# A minibinder against a DUF4288 domain-containing protein

The target was a DUF4288 domain-containing protein from Pseudomonadota.

Target sequence: MTWFAAHIIIGMKPQNATGQPISVYENVILIEAPSSHEAHSAATKIGQAQAELDDNLTIDGIPAKRIFAGIRKIISISNPYPLNQDEDQPISGTEITYSEFEVENDQALYQLASGEEIYINYIE

Starting binder: MKKFTVEEAVELAEEMARARGIDLEKVTIKHFRAGGFIFAYVEPKDGSYDEDIDFIVMVYEAEQ

Backbone model:
């Protein structure tokens, strides 16, 4: 009955690289759920599924892996004007926007996903 | 049925933030459009996440 935006953190890491920056996508997913707790559970399943895609990902020709690092935040959505059944409806599970940036290493990736403050250079 | 321009959605988010007692000097409001909707994001300027401040307004977007 209630809508949420979930910020899912996915890292893109070459499988044999160490000490290299990690490309990060912060995907914002629209979720309908009865509570923020259930929205978090649903977002976790989506993030896990995204990381399990077997799509021959490479970075500069090196096999790479998607890493589901966590849910950075869950934000409640207010819609003060009721949804109109004669109009298009929002669809739970839809990605509504995303951000792309880099973090220094694995530790920074998980710190970001837990909501900890880190230094990031955002890519515009 | 009420549909919104971006400017109207941002103004609505500002109005709702004020009604919640949120100091508009301490938040930014950004927006994005997806699937016929406008999402107006109210978030702290310092980049923190605060359940009492962070919220999104979702409204139908007006046709051009």
């Amino acid at each position: 009955m209630t809508w949420f935006a979930a910020h899912i953190i996915i890292g893109m890491k070459p499988q044999n690289a160490t000490g290299q920056p990690i490309s990060v996508y912060e995907n914002v997913i629209l979720i309908e759920a009865p509570s923020s707790h259930e929205a978090h559970s649903a977002a976790t399943k989506i993030g896990q599924a995204q990381a399990e895609l077997d799509d021959n990902l490479t970075i500069d020709g090196i096999p790479a892996k998607r890493i589901f690092a966590g849910i950075r935040k869950i934000i409640s959505i207010s819609n003060p004007y009721p949804l109109n059944q004669d109009e298009d409806q929002p669809i739970s599970g839809t990605e509504i926007t995303y951000s792309e940036f880099e973090v220094e290493n694995d530790q920074a990736l998980y710190q970001l996903a837990s909501g900890e403050e880190i230094y990031i250079n955002y890519i515009e | 049925m009420k549909k919104f321009t971006v400017e109207e959605a941002v103004e609505l988010a500002e109005e709702m933030a004020r009604a919640r007692g949120i100091d508009l000097e301490k938040v930014t409001i950004k927006h994005f459009r997806a699937g016929g909707f406008i999402f107006a994001y109210v978030e702290p300027k310092d980049g923190s996440y605060d359940e009492d401040i962070d919220f999104i307004v979702m409204v139908y977007e007006a046709e051009q």

All structures and effects described here come from a structural model and are plausible predictions, unverified by measurement.

## The binder's loops and target Lys73

The first variant was G35Q/Y49F, in two binder loops. Gly35 had no steady contact, while Tyr49 lay against target Lys73 and hydrogen-bonded to the target's Ile74 backbone. Predicted affinity increased, making this the best design so far. Gln35 hydrogen-bonded to target Thr94, and Phe49, lacking the hydroxyl, simply rested on target Lys73 and Ile74. Either the new bond or the nonpolar packing could have been responsible.

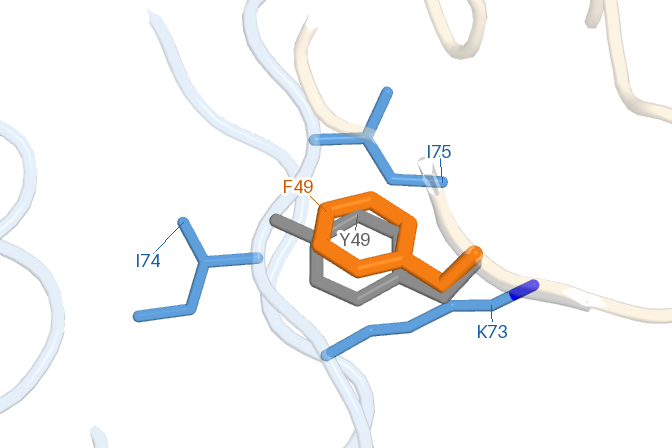
Y49F beside target Lys73, Ile74 and Ile75, with the old side chain gray, the new one orange and target residues blue. The close-ups each come from a single predicted structure, whose polar contacts are dashed; the text goes by what most predictions agree on, which may be fewer bonds.

F49I/D54E replaced that phenylalanine and loop residue Asp54, which only grazed target Lys73, Ile75 and Ser76. The pair was predicted to be tolerated, with about the same affinity, and was not adopted. Ile49 touched target Lys73 and Gly115, and the longer Glu54 reached target Ile75 and formed a salt bridge with Lys73. Binder Met58 lost touch with target Trp3, so gains and losses may have cancelled.

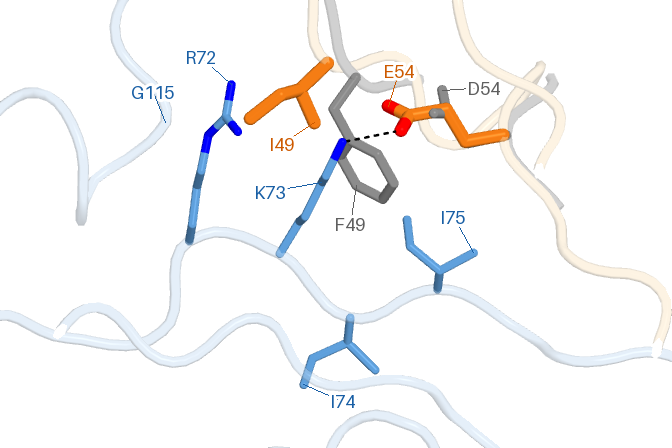
F49I/D54E near target Lys73, Ile75 and Gly115.

Next came M16A/F37Y/F39L/F55W. The binder's helix residue Met16 had touched target Pro80. In its sheet, Phe37 met target Leu83, Gln89 and Pro90, Phe39 met target Ile96, and Phe55 hardly reached the target. The combination was predicted to be severely damaging. The model could not place the binder reliably, perhaps because so much hydrophobic surface was reshaped at once.

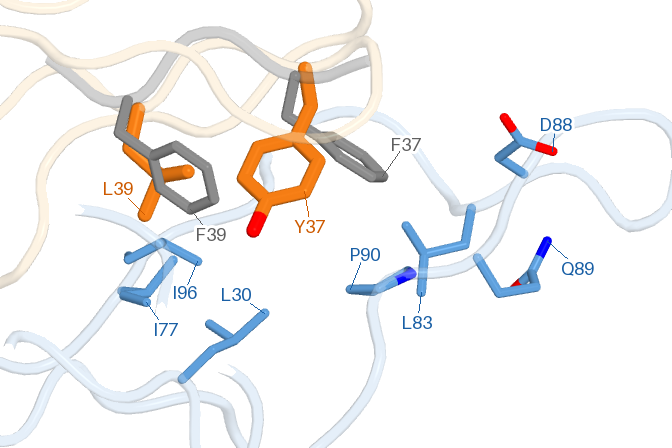
F37Y/F39L overlaid on the earlier pose, near target Leu83, Pro90 and Ile96.

E7K/Y41D/F49I/D54E repeated the mutations at Phe49 and Asp54, near target Lys73, with two additions. Binder Glu7 had no steady contact, whereas Tyr41, on the second strand, touched target Ile75 and hydrogen-bonded to target His7. This variant was predicted to bind more tightly and became the best design so far. Ile49 met target Arg72, Lys73 and Gly115, and Glu54 again bridged to Lys73. Unchanged binder Glu51 now lay against target Lys73 and Ile74, hydrogen-bonding to the latter's backbone.

Since F49I/D54E alone had been neutral, the gain apparently depended on E7K, Y41D or both. Neither new residue made steady contact, so the effect was probably indirect. Removing the bulky tyrosine may have let the nearby loop settle, or added negative charge may have suited the target's basic Arg72 and Lys73.

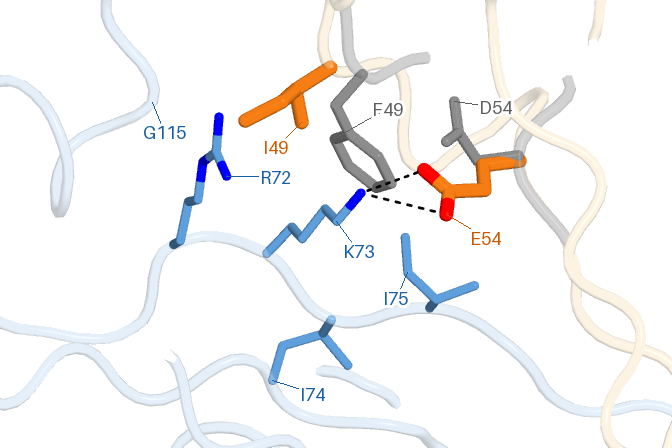
F49I/D54E near target Arg72, Lys73, Ile75 and Gly115.

F4L/Q35R/I49Y/E54D altered binder Phe4, which rested on target Tyr81, and Gln35, the partner of target Thr94, while reverting positions 49 and 54 beside target Lys73. Predicted affinity was lower. Leu4 and Arg35 still touched their partners, and Tyr49 regained its backbone hydrogen bond. However, the bonds from binder positions 35 and 51 disappeared, and Asp54 fell short of its salt bridge, losses that plausibly outweighed the recovery.

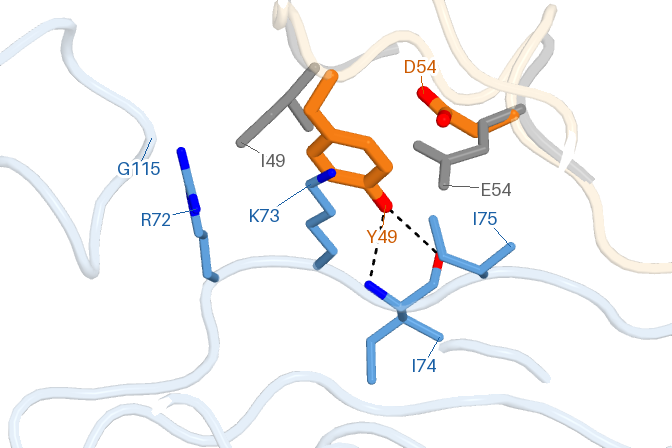
I49Y/E54D near target Lys73, Ile74 and Ile75.

## The hydrophobic face of the binder's sheet

In F39Y/D46L, the binder residues replaced were Phe39, against target Ile96, and Asp46, in a loop skimming target Glu117. Predicted affinity decreased sharply, and no dependable binding arrangement emerged. A hydroxyl is costly to bury against a nonpolar side chain without a partner, which made Tyr39 a suspect, although Leu46 could also have disturbed its loop.

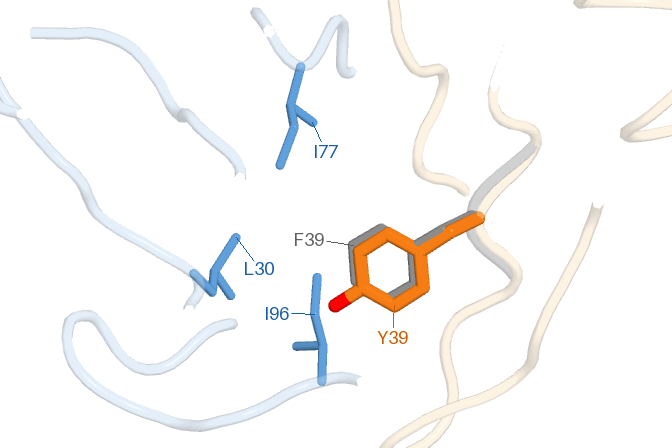
F39Y overlaid on the earlier pose, near target Leu30, Ile77 and Ile96.

K2W/L12F/M58Y/Y60M changed binder Lys2 and Leu12, both touching target Tyr81, and two residues of the third strand. Met58 nestled among target Trp3, Ile77, Asn79 and Pro90, while Tyr60 touched target Leu83 and Glu87 and hydrogen-bonded to the Asp88 backbone. The result was computed to be strongly unfavorable. Trp2 and Phe12 still reached target Tyr81, but Tyr58 missed Trp3, Met60 retained only Glu87, and binder Met16 and Val57 left Pro80. A rigid ring may have fitted position 58 less well than flexible methionine.

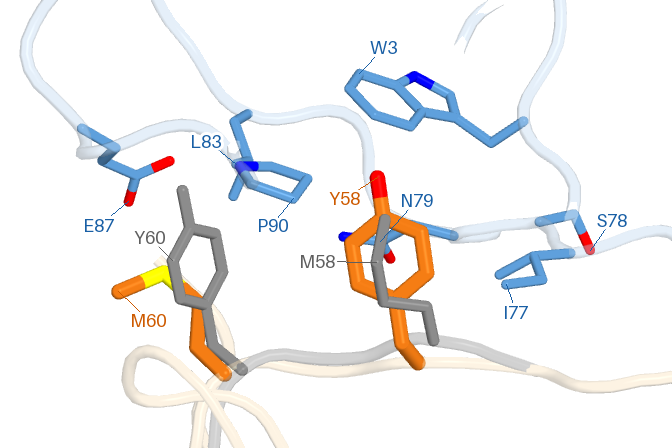
M58Y/Y60M near target Trp3, Ile77, Leu83, Glu87 and Pro90.

K3R/F37W/E51D/F55L combined mutations at binder Lys3 and Phe55, both in marginal contact, with changes to Phe37, on target Leu83, Gln89 and Pro90, and Glu51, bonded to target Ile74. It was predicted to bind far more weakly. Trp37 lost target Gln89, and the shorter Asp51 lost its hydrogen bond. Binder Ile56 also gave up a backbone bond to target Ser76, and binder Asp46 approached the like-charged target Glu117, suggesting a wider shift in the fit.

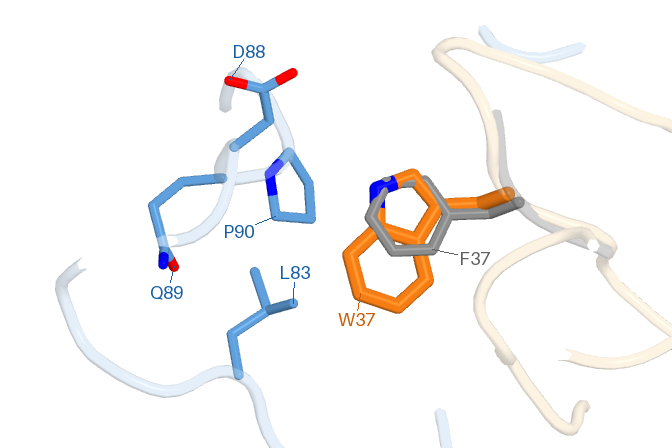
F37W near target Leu83, Gln89 and Pro90.

M16H/F32Y followed. Binder Met16 had covered target Pro80, and Phe32, on the first strand, had covered target Ile96 and Thr97. Predicted affinity was much lower, with the binder's position left uncertain. Both mutations added polar atoms to largely nonpolar contacts, so either could have carried a cost for shedding water.

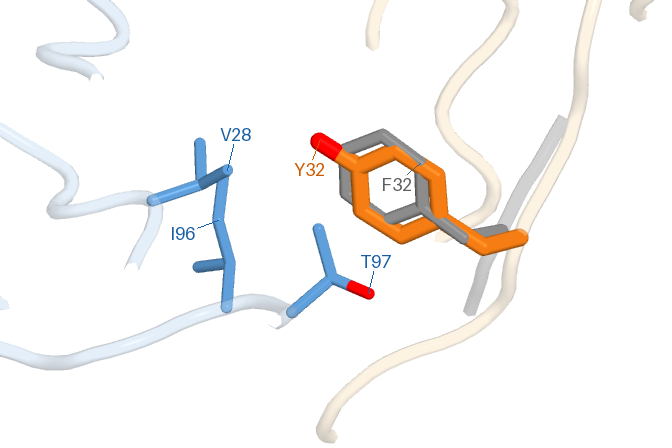
F32Y overlaid on the earlier pose, near target Val28, Ile96 and Thr97.

F32K/F39M/I49Y/F55Y replaced both binder phenylalanines on target Ile96, along with Ile49 beside target Arg72 and Lys73 and the peripheral Phe55. The set was predicted to be highly damaging and yielded no trustworthy complex. Stripping both rings from target Ile96, and putting a charge in place of one, was a likely cause.

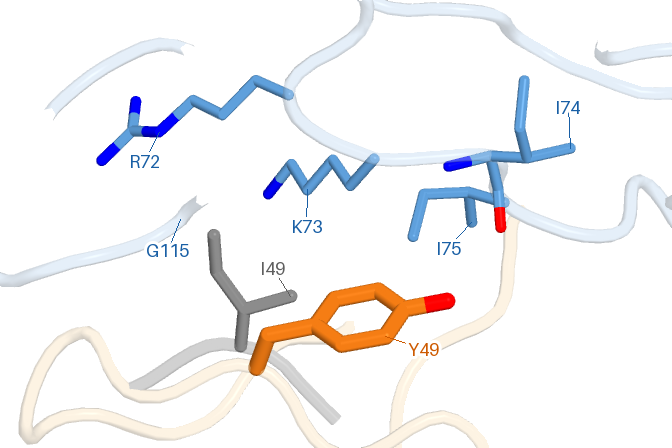
I49Y overlaid on the earlier pose, near target Arg72, Lys73 and Gly115.

## The paired strands and their flanks

M1D/A34E/Q35R/I56L involved binder Met1, on target Asn84 and Glu87; Ala34, on target Ile96; Gln35, on target Thr94; and Ile56. That last residue touched target Ile75 and Ile77, and its backbone paired with target Ser76 and Ser78, joining the proteins strand to strand. Predicted affinity fell steeply, and the docking was unreliable. Glu34 may have pushed a charge against nonpolar target Ile96, while Asp1 may have repelled target Glu87.

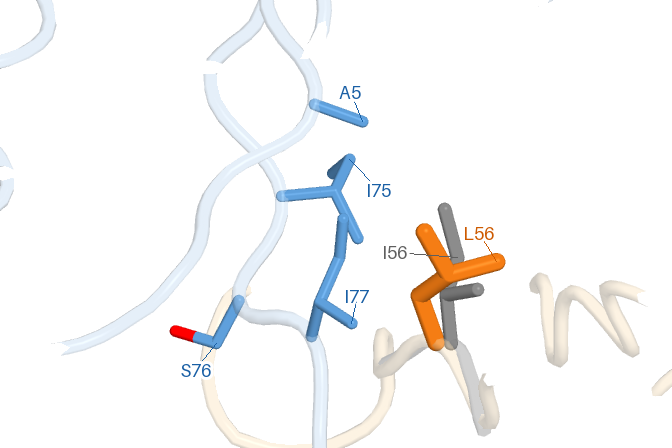
I56L overlaid on the earlier pose, near target Ile75, Ser76 and Ile77.

M1Y/I49L revisited binder Met1, beside target Asn84 and Glu87, and Ile49, beside target Arg72, Lys73 and Gly115. The variant was predicted to bind more weakly, although Tyr1 added a hydrogen bond to target Glu87. Leu49 missed target Gly115, and binder Glu51 lost its hold on target Lys73 and Ile74. Leucine branches farther from the backbone than isoleucine, which may have repositioned the loop.

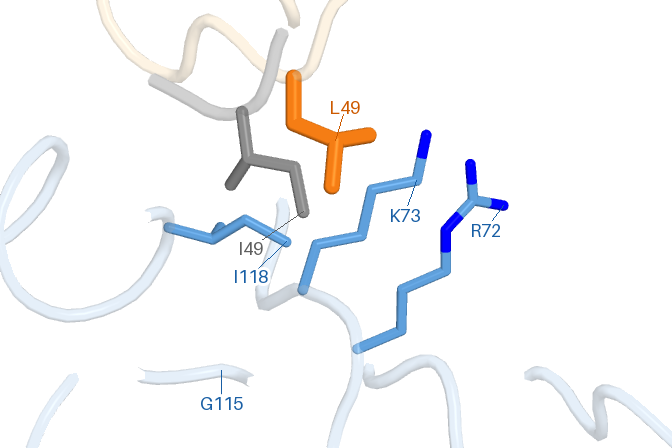
I49L near target Arg72, Lys73 and Gly115.

With F39T/E54L, the binder exchanged its Phe39 ring on target Ile96 and the Glu54 carboxylate that paired with target Lys73. This was computed to be very unfavorable, and the model found no convincing placement. Threonine offered much less nonpolar surface and leucine could form no salt bridge, so two separate contacts probably suffered.

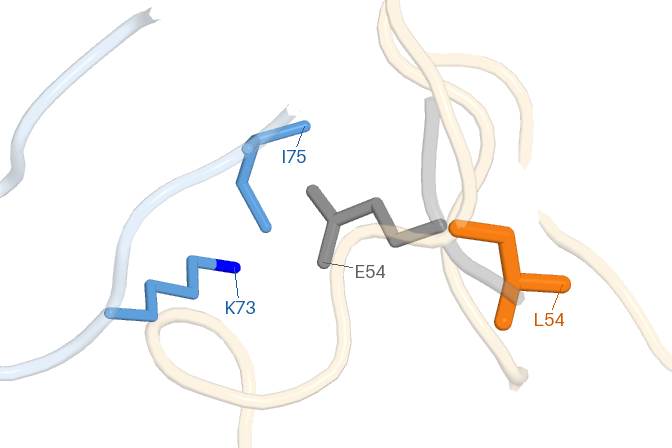
E54L overlaid on the earlier pose, near target Lys73 and Ile75.

F4L/Q35K/I56L/M58A changed binder Phe4 on target Tyr81, Gln35 on target Thr94, and the pairing strand's Ile56 and Met58, both touching target Ile77. Predicted affinity decreased greatly. Leu56 kept the same partners and the backbone pairing survived, but Ala58 lost all of methionine's side-chain packing. Leu4 scarcely reached target Tyr81, Lys35 made no hydrogen bond, and binder Glu43 lost its salt bridge to target Lys73. Strand pairing evidently needed support from the side chains around it.

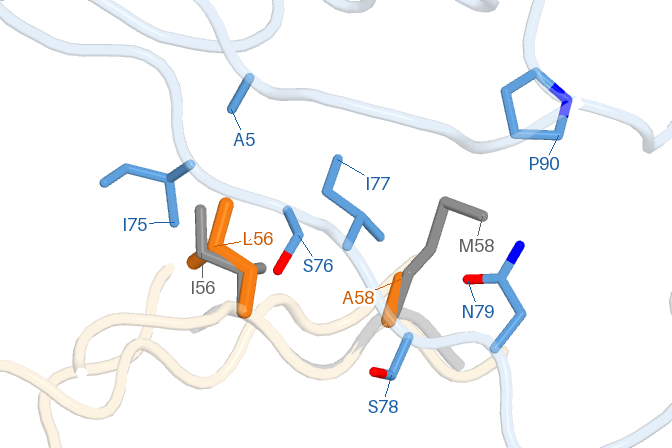
I56L/M58A near target Ile75, Ile77, Asn79 and Pro90.

E43D/V59E altered two binder strand residues: Glu43, salt-bridged to target Lys73, and Val59, which only brushed target Pro80 and Tyr81. The pair was predicted to be deeply damaging, leaving the binding mode unresolved. Aspartate may have been too short for the bridge, or replacing strand-favoring valine with a charged residue may have destabilized the binder itself.

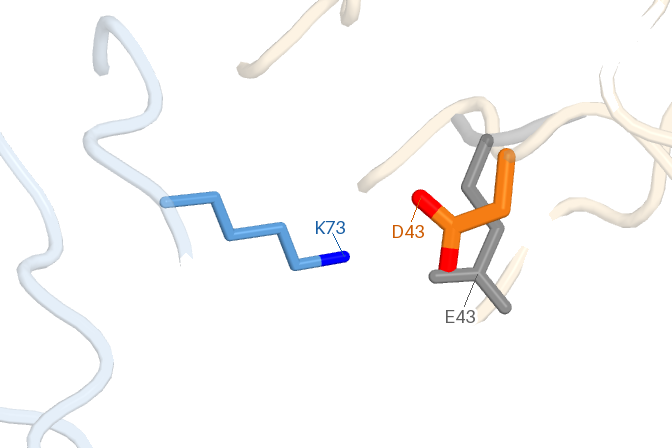
E43D overlaid on the earlier pose, near target Lys73.

## The surface around target Glu87 and Thr94

M1W/R20K/F55D/Y60R changed binder Met1 and Tyr60, both against target Glu87, plus Arg20 and Phe55, which were in slight contact with the target's pairing strand. Predicted affinity was lower. Yet Trp1 touched target Pro82, Leu83 and Asn84, Asp55 hydrogen-bonded to target Ser78, and Arg60 formed a salt bridge with target Glu87 while keeping the Asp88 bond. These gains may not have repaid the packing lost between position 60 and target Leu83, or binder Glu51's lost hydrogen bond.

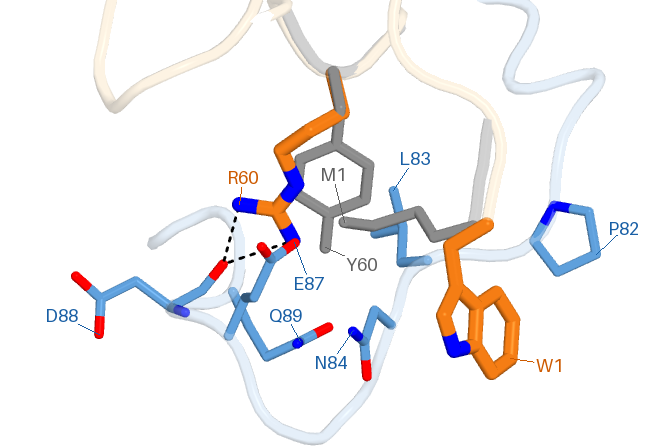
Y60R/M1W near target Pro82, Leu83, Asn84, Glu87 and Asp88.

R20P/F39L/E43I/Y60D replaced the binder's peripheral helix residue Arg20, together with Phe39 on target Ile96, Glu43 on target Lys73, and Tyr60 on target Leu83 and Glu87. It was predicted to bind much more weakly, with no well-defined complex. Any of the four could have contributed: proline disrupts helices, Leu39 was smaller, Ile43 was uncharged, and Asp60 would have faced an acidic target loop.

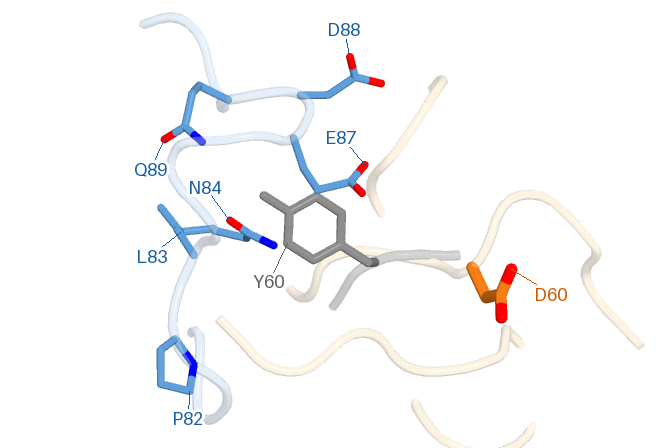
Y60D overlaid on the earlier pose, near target Leu83, Glu87 and Asp88.

F4Y/Y60V changed binder Phe4, on target Tyr81, and Tyr60, with its bond to the target's Asp88 backbone. The outcome was computed to be strongly unfavorable, and the binder's placement was doubtful. Valine lacked tyrosine's reach and hydrogen-bonding group, a plausible explanation, though the new hydroxyl on Tyr4 could also have mattered.

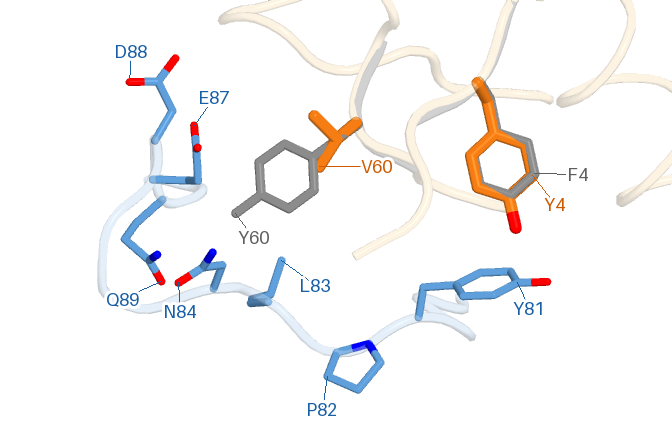
Y60V/F4Y near target Tyr81, Leu83, Glu87 and Asp88.

A34I/Q35P/F39I/E54L altered binder Ala34 and Phe39 on target Ile96, Gln35 on target Thr94, and Glu54 on target Lys73. Predicted affinity was far lower. Ile34 and Ile39 both touched target Ile96, and binder Met58 gained contacts, but Pro35 made no steady contact, Leu54 had no salt bridge, and binder Glu51 disengaged. The added nonpolar packing apparently could not replace these polar interactions.

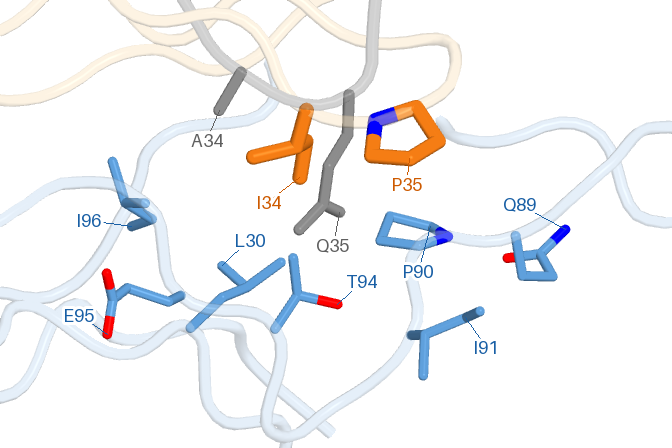
Q35P/A34I near target Thr94 and Ile96.

## What the target wants from a binder

The best design overall was the E7K/Y41D/F49I/D54E variant, which also carried G35Q. It had a confidently modelled interface and was predicted to bind far more tightly than the starting binder.

Final binder: MKKFTVKEAVELAEEMARARGIDLEKVTIKHFRAQGFIFADVEPKDGSIDEDIEFIVMVYEAEQ

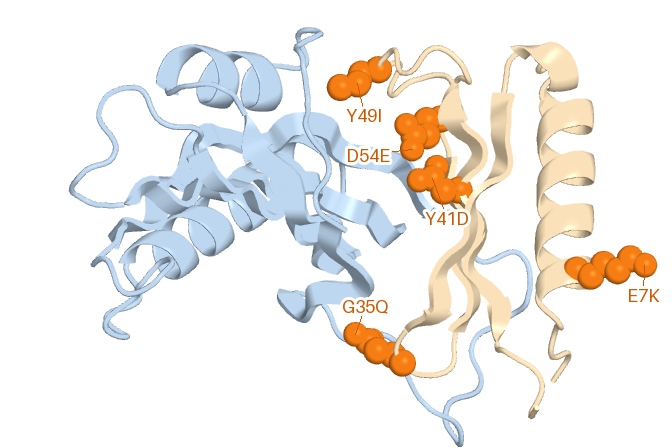
The final complex, with the target pale blue, the binder pale orange and side chains differing from the start as orange spheres.

Because mutations always came in groups, individual preferences remained inferences. The predictions favored a binder strand paired with target Ser76 and Ser78, with Ile56 against target Ile75 and Ile77 and a long, flexible Met58 reaching toward target Pro90. Around it they favored nonpolar side chains: binder Phe32, Ala34 and Phe39 on target Ile96, Phe37 on target Leu83 and Pro90, and Phe4, Leu12 and Met16 on target Pro80 and Tyr81.

Polar contacts completed the preferred interface. Binder Glu43 and Glu54 paired with target Lys73, beside a compact Ile49. Binder Glu51, Gln35 and Tyr60 hydrogen-bonded to target Ile74, Thr94 and Asp88, respectively.

The predictions argued against shortening those glutamates, putting charges or hydroxyls against target Ile96, and trading established packing for a new bond at the rim. Every variant that replaced binder Phe39 or Met58 was predicted to bind far more weakly, making these sensible positions to preserve.